Substitutions in an antibody Fv designed against a ClpA/ClpB-like protein

The target is a ClpA/ClpB-like protein from Microbacterium.

Target sequence: MESIARFRSTMTTAGRVAATEKSPVSAEHVAFALASESAAEHPVAGRVREYGDLRGWGSGDERRGLAERIGLRRRPACEPTLQREIERAAAGGDPDVRAVLRSMHRRGELVDLSEFVSASGLDLAGWLGADDD

Starting Fv: VH: DVQLQESGPSLVKPSQTLSLTCSVTGDSIENLVLSWIRKFPGNRLEYMGYVNLSGRTKYNPSLKSRISITRDTSKNQYYLDLNSVTTEDTATYYCANEPGTYWGQGTLVTVSA VL: DIVLTQSPATLSVTPGNSVSLSCRASQSVVEVLHWYQQKSHESPRLLIKAATTLESGIPSRFSGSGSGTDFTLSINSVETEDFGMYFCQQSVLQPKTFGGGTKLEIK

Predicted complex (target, then binder):
Amino acid sequence: MESIARFRSTMTTAGRVAATEKSPVSAEHVAFALASESAAEHPVAGRVREYGDLRGWGSGDERRGLAERIGLRRRPACEPTLQREIERAAAGGDPDVRAVLRSMHRRGELVDLSEFVSASGLDLAGWLGADDD
Amino acid sequence: DVQLQESGPSLVKPSQTLSLTCSVTGDSIENLVLSWIRKFPGNRLEYMGYVNLSGRTKYNPSLKSRISITRDTSKNQYYLDLNSVTTEDTATYYCANEPGTYWGQGTLVTVSA
Amino acid sequence: DIVLTQSPATLSVTPGNSVSLSCRASQSVVEVLHWYQQKSHESPRLLIKAATTLESGIPSRFSGSGSGTDFTLSINSVETEDFGMYFCQQSVLQPKTFGGGTKLEIK
């Protein structure tokens, strides 16, 4: 129950981010959303937030949050590969954002983010493979 | 060891499509993120785009309407198509992996009437 | 697009001397800046990742420094095989971009 609510909350945030740049929801948007929900102390989450901040992903959400929360703005569709992994996770009965992102990382869908994270000596895969909390 | 080799025509006429092949040995292209980079006369390098492990692409926006990167996993090859070329597309074209560990030898393509 | 400006355009040096090559970014690339060498008739060769990390197999006379907008590639005691072109490249924002290059040539 709470894991499904957390999954939906993360995907809602990712949808807001994608909408600000008028694009489909990508694995990078989901990673940024997950990092924004994480404790500020985690080094990789901080680096993922920095990646998104360089792209302007953090600056617009607060001004628009109410309209999107009450459903006045339609959420963008997910990119096809991401959509397939979400559906596979849902078929498993207990969707987990980190598991979806681990799969996307293995598929090379987080190449640019992974390069940014590794440039600081950190490991994106390690963060995605961490326990569910 | 992974090796990449470009092949294709050395001369293409303006308005035509420039088509190149990168043949990969030593690993499956399904395990590599593969890119095209070109070097213009005067030593300017331009990153053109990549294809990821699942076959999805990301392109330099300056080329978005003209570029296509595709692959054939059964031949272990990936391809560059650049439409509507002009003399400004004359360059040496390289295939490479991400993060740039492996590069092909480069192939000069001249666009001339 | 992030513009990378390399200076000097050409650097003439006697083997055995040390040199520094500059790369300046039009906006911060944090530390996600790479250095490549390209000798005549060869493909580019990755020297340094992420401003400071020496790639496996690259001689220790090469080193990198900097962050943000100002970066330096240093070569201590230049050897004859070091002559050629040097490029910086950023991977922070799309499109990935290269600097205009520095030609290192024998004096």

All structures and binding changes described here are computational predictions, not experimental observations.

With HC P99K and LC E31D, predicted binding is about the same as at the start. (HC and LC mark the binder's heavy and light chains, each numbered sequentially.) HC position 99 makes no lasting target contact as proline or lysine. The shorter LC D31 keeps the salt bridge to target R47 but gives up packing against target A119 and a hydrogen bond to the target S120 backbone, which suggests that the charge pair matters most. Neither substitution is kept.

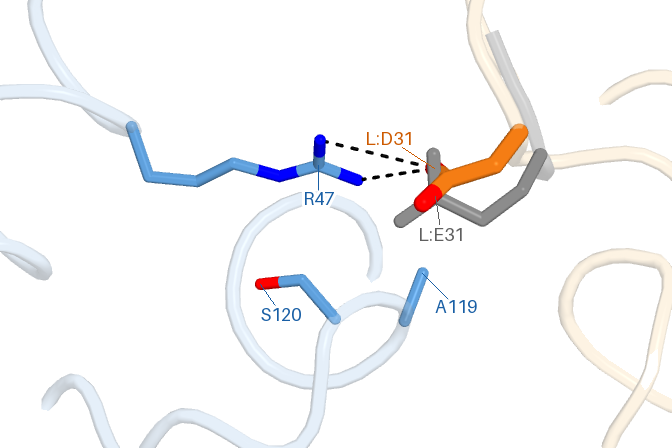
LC E31D near target R47, A119 and S120, with the old side chain in gray, the new one in orange and target residues in blue. In every panel, a dashed line is a polar contact in that particular model; the text goes by what most predictions agree on, which may be fewer bonds.

LC E31Q/S91D/L93F amounts to a large predicted setback. No reliable bound structure emerges, so the new contacts are unknown. Glutamine removes the charge that pairs with target R47, aspartate puts an acid where serine hydrogen-bonds to target E115, and phenylalanine adds bulk where leucine rests on target R55. Any of these could contribute.

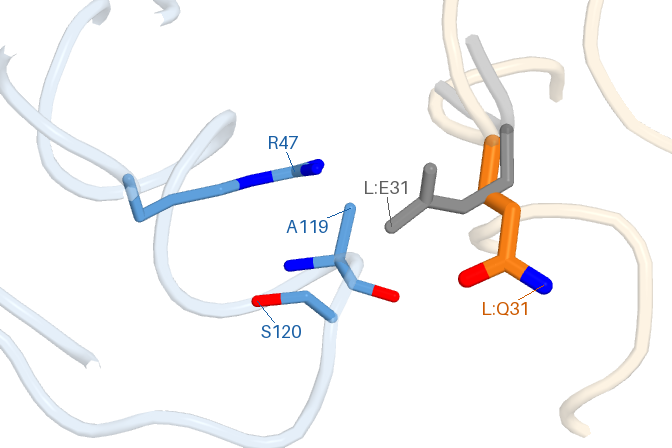
LC E31Q, overlaid on the earlier design's pose, with target R47, A119 and S120.

LC S91G/Q94R is expected to weaken binding. Glycine loses the serine's hydrogen bond to target E115. LC R94 replaces a hydrogen bond to target D112 with salt bridges to target E28 and D112, while HC K58 loses its own bridge to that aspartate. This design alone cannot separate the two effects, and the starting Fv remains the best design so far.

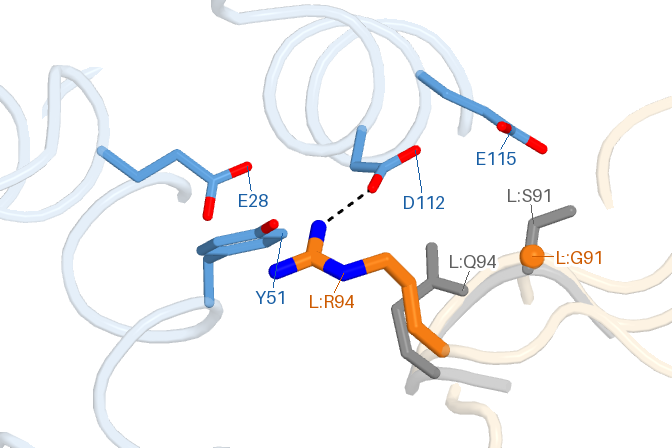
LC S91G/Q94R with target E28, Y51, D112 and E115.

The predicted outcome for LC E31Y, relative to the best design so far, is a large loss. The Fv can no longer be placed on the target with confidence. As the only substitution, the tyrosine is responsible, plausibly because a bulky neutral ring cannot replace the salt bridge to target R47.

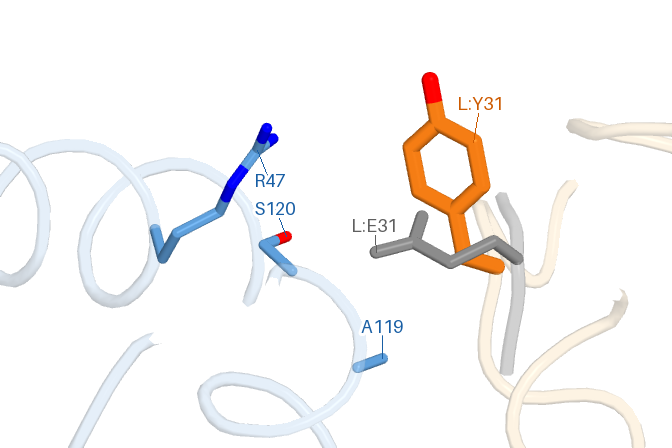
LC E31Y with target R47, A119 and S120.

For LC E31P/V92A, the computed verdict is that binding is strongly destabilized. The bound arrangement is again uncertain. Proline removes the acid facing target R47 and may also distort CDR-L1. LC V92 bonds to target R55 through its backbone, which alanine could also do, so the proline is the likelier cause.

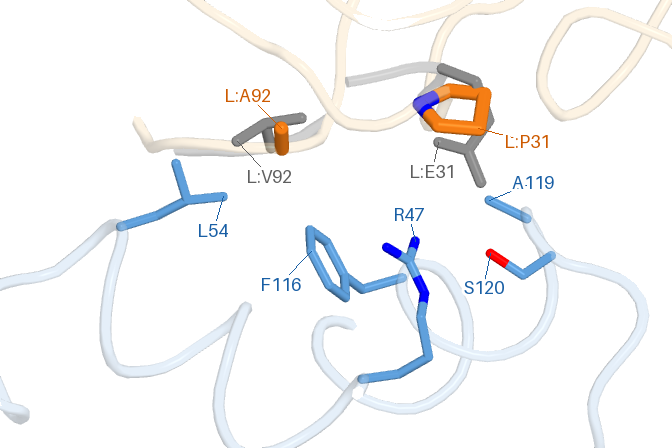
LC E31P/V92A with target R47, L54, F116, A119 and S120.

Where HC R56F and LC L93E are made, predicted affinity slips. Phenylalanine forfeits the arginine's salt bridges to target E79 and E109. LC E93 only grazes target R55, so the leucine's packing is lost with no salt bridge in return. LC E31 also loses its hydrogen bond to the target S120 backbone.

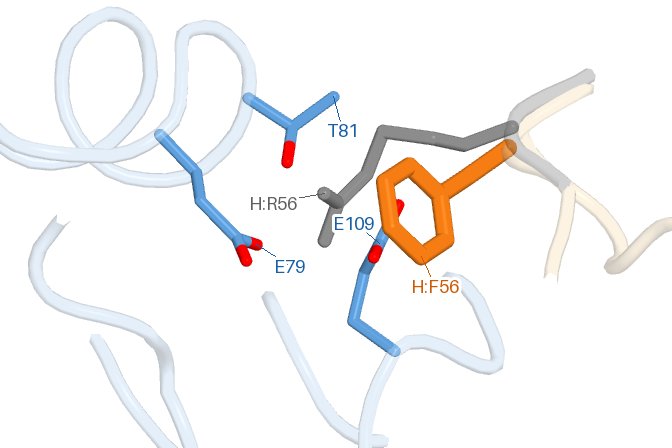
HC R56F with target E79, T81 and E109.

Under LC Q94R alone, modelled binding is better, and this becomes the best design so far. Glutamine hydrogen-bonds to target D112, whereas the longer, positively charged arginine forms salt bridges with both target D112 and E28. That appears to outweigh its proximity to the like-charged target R55 and the loss of the HC K58 bridge to target D112. The result also implicates LC S91G in the earlier loss with LC S91G/Q94R.

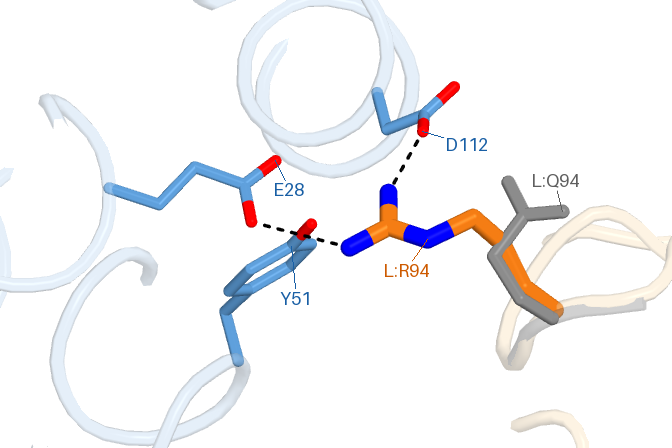
LC Q94R with target E28, Y51 and D112.

LC K96R comes out as a predicted setback. Arginine keeps the lysine's salt bridge to target E115 and adds one to target D112, while HC S54 loses a backbone hydrogen bond to target R107. The local contacts do not explain the loss, though a larger cation may crowd an aspartate already paired with LC R94.

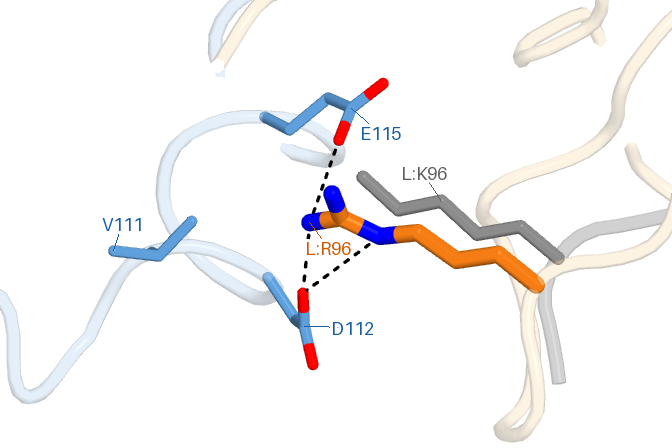
LC K96R with target V111, D112 and E115.

HC S54E with LC E31W/R94H is expected to weaken binding greatly. There is no dependable structure to inspect. The substitutions remove the acid paired with target R47, the arginine paired with target E28 and D112, and a serine that hydrogen-bonds to the target R107 backbone, so the blame cannot be assigned to one.

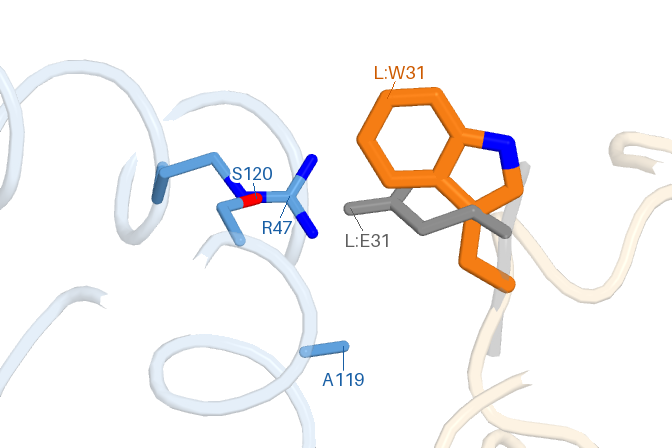
LC E31W with target R47, A119 and S120.

Against the best design so far, the computed outcome for HC V33W/R56Y with LC E31Y is a large loss. The binding mode is unresolved. LC E31Y, already damaging alone, may be sufficient, but the design also removes the charge facing target E79 and E109 and puts a large ring where valine touches target V111.

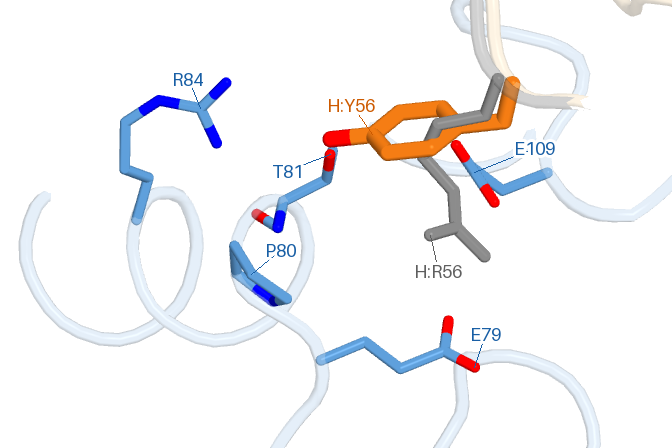
HC R56Y, overlaid on the earlier design's pose, with target E79, P80, T81, R84 and E109.

The predicted verdict on HC L53H with LC E31D/S91K is roughly neutral. HC H53 retains the leucine's packing against target R107 and adds hydrogen bonds to the backbone of target R106 and G108. LC K91 turns a hydrogen bond with target E115 into a salt bridge, but LC H34 loses its bond to that residue. LC D31 again holds target R47, supporting the idea that either acid serves there. Gains and losses may cancel, and none of these substitutions is carried forward from this design.

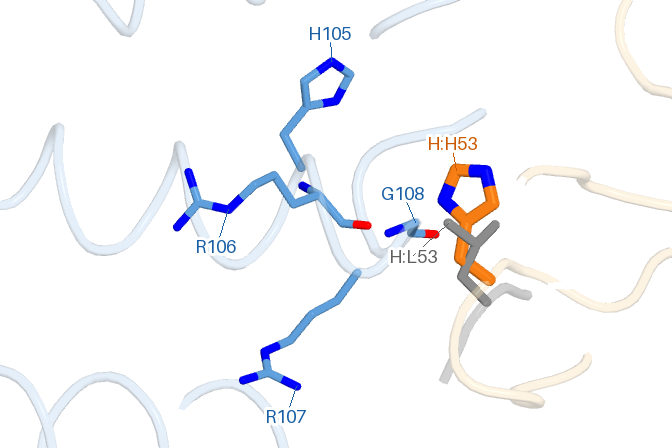
HC L53H with target H105, R106, R107 and G108.

With HC Y50F/L53I and LC L93I in place, predicted affinity falls sharply. Lacking the tyrosine hydroxyl, HC F50 loses the hydrogen bond to target D112 and no longer makes consistent contact. HC I53 still lies against target R107, while LC I93 only brushes target L54 and R55. The missing hydroxyl is a plausible main cause, although it is not tested alone.

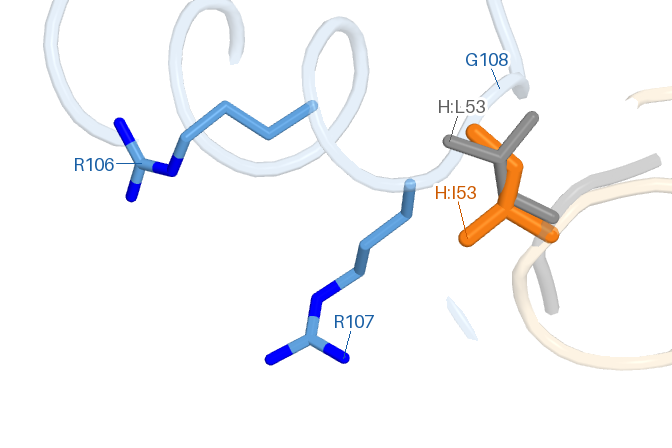
HC L53I with target R106, R107 and G108.

Under HC L53H and LC V92A, predicted binding is better, and both join LC R94 in the best design so far. Packing at HC position 53 shifts from target R107 to G108, and LC A92 preserves the backbone hydrogen bond to target R55. Nearby, HC N52 gains a hydrogen bond to the target G108 backbone, HC S54 packs against target R107, and LC V30 reaches target E50. The loops may be settling more closely, but neither substitution can be credited separately.

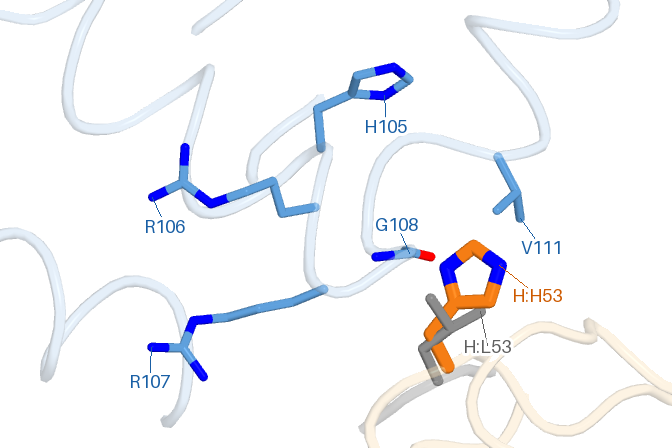
HC L53H with target H105, R106, R107, G108 and V111.

Taken together, HC Y50L/R56H and LC K96R are a large predicted setback. Leucine loses the tyrosine's hydrogen bond to target D112 and its packing there and on target V111. HC H56 touches target T81 and hydrogen-bonds to target E109, but the salt bridges to target E79 and E109 are gone. LC R96 bridges target D112 and E115, as it does when unfavorable alone. All three may contribute.

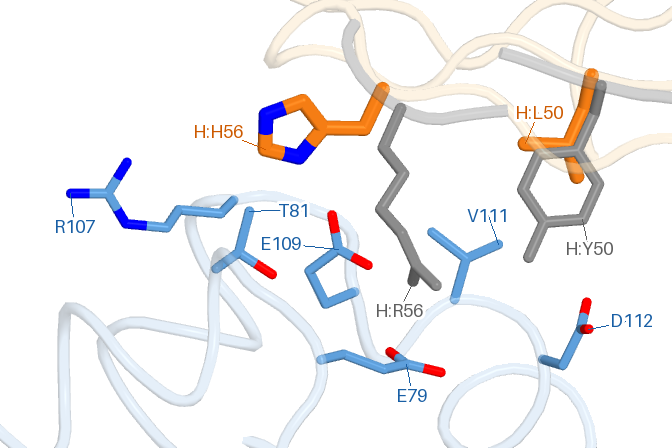
HC Y50L/R56H with target E79, T81, R107, E109, V111 and D112.

LC R94K is expected to weaken binding. Lysine keeps the salt bridge and packing with target D112 but loses target E28, and a restored bridge from HC K58 to target D112 does not compensate. Positive charge alone seems insufficient, probably because spanning both acids takes arginine's length and broad guanidinium group.

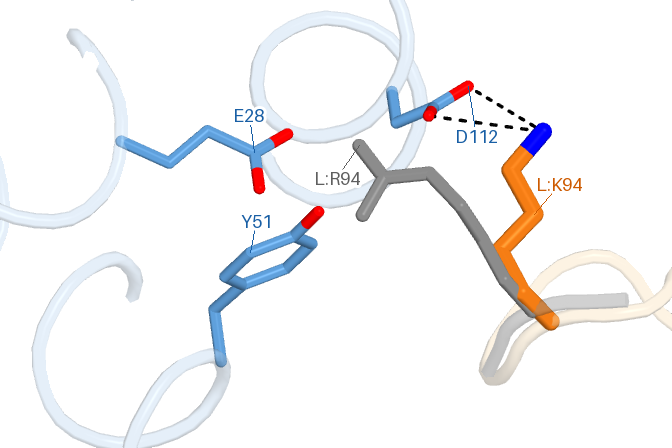
LC R94K with target E28, Y51 and D112.

For LC E31T/R94K, the modelled outcome is a large loss against the best design so far. Lysine again holds target D112 without E28. Threonine loses the salt bridge to target R47 and makes only glancing contact with target A119 and S120. The drop exceeds that for LC R94K alone, pointing to an added cost of removing the acid.

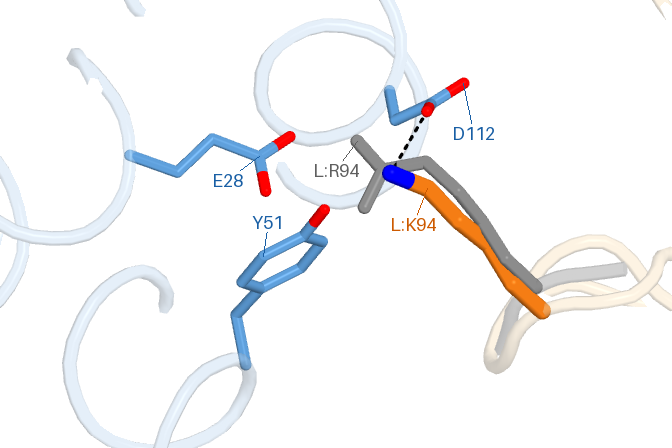
LC R94K with target E28, Y51 and D112.

The computed verdict on HC H53N/E98H/G100L is that binding is stabilized, and all three are kept. HC N53 retains packing against target G108, adds packing against target R107 and hydrogen-bonds to the target R106 backbone. HC E98 sits close to the like-charged target E115, whereas histidine hydrogen-bonds to it and lies against target V111. HC P99 now also touches target E115, although LC H34 loses its bond there. HC position 100 has no stable contact before or after. Relief of charge repulsion is a reasonable explanation, but no design isolates it.

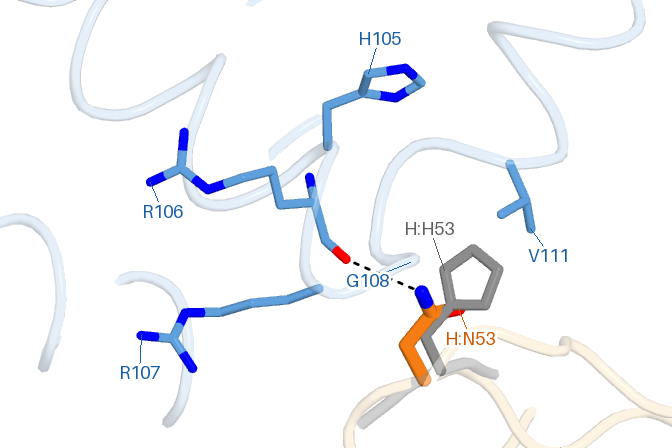
HC H53N with target H105, R106, R107, G108 and V111.

This last design is the best overall. It differs from the start by HC L53N/E98H/G100L and LC V92A/Q94R, has a confidently modelled interface and is predicted to bind far better.

Final Fv: VH: DVQLQESGPSLVKPSQTLSLTCSVTGDSIENLVLSWIRKFPGNRLEYMGYVNNSGRTKYNPSLKSRISITRDTSKNQYYLDLNSVTTEDTATYYCANHPLTYWGQGTLVTVSA VL: DIVLTQSPATLSVTPGNSVSLSCRASQSVVEVLHWYQQKSHESPRLLIKAATTLESGIPSRFSGSGSGTDFTLSINSVETEDFGMYFCQQSALRPKTFGGGTKLEIK

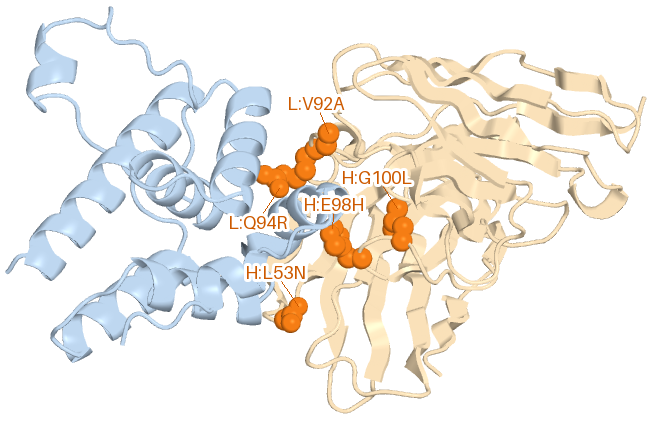
The final complex, with the target in pale blue, the binder in pale orange and side chains that differ from the start as orange spheres.

The predictions favor a binder that matches this target's charges with side chains of suitable reach. The clearest preferences are an acid at LC 31, facing target R47, and arginine at LC 94, spanning target E28 and D112. Evidence from combined substitutions also supports arginine at HC 56 for target E79 and E109, and tyrosine at HC 50 for target V111 and D112. Around target E115, the favored set is lysine at LC 96 with hydrogen-bonding partners such as LC S91 and HC H98.

Compact polar residues at HC 52 to 54 suit the backbone of target R106 to G108. LC V30, V32, A50 and L93 supply nonpolar packing across target L54, R55, F116 and A119, and alanine suffices at LC 92, where the contact is through the backbone. The predictions argue against neutral residues at LC 31, glycine at LC 91 and, more tentatively, acids beside target E115. Even conservative exchanges need care, since lysine at LC 94 and arginine at LC 96 each preserve charge yet weaken predicted binding.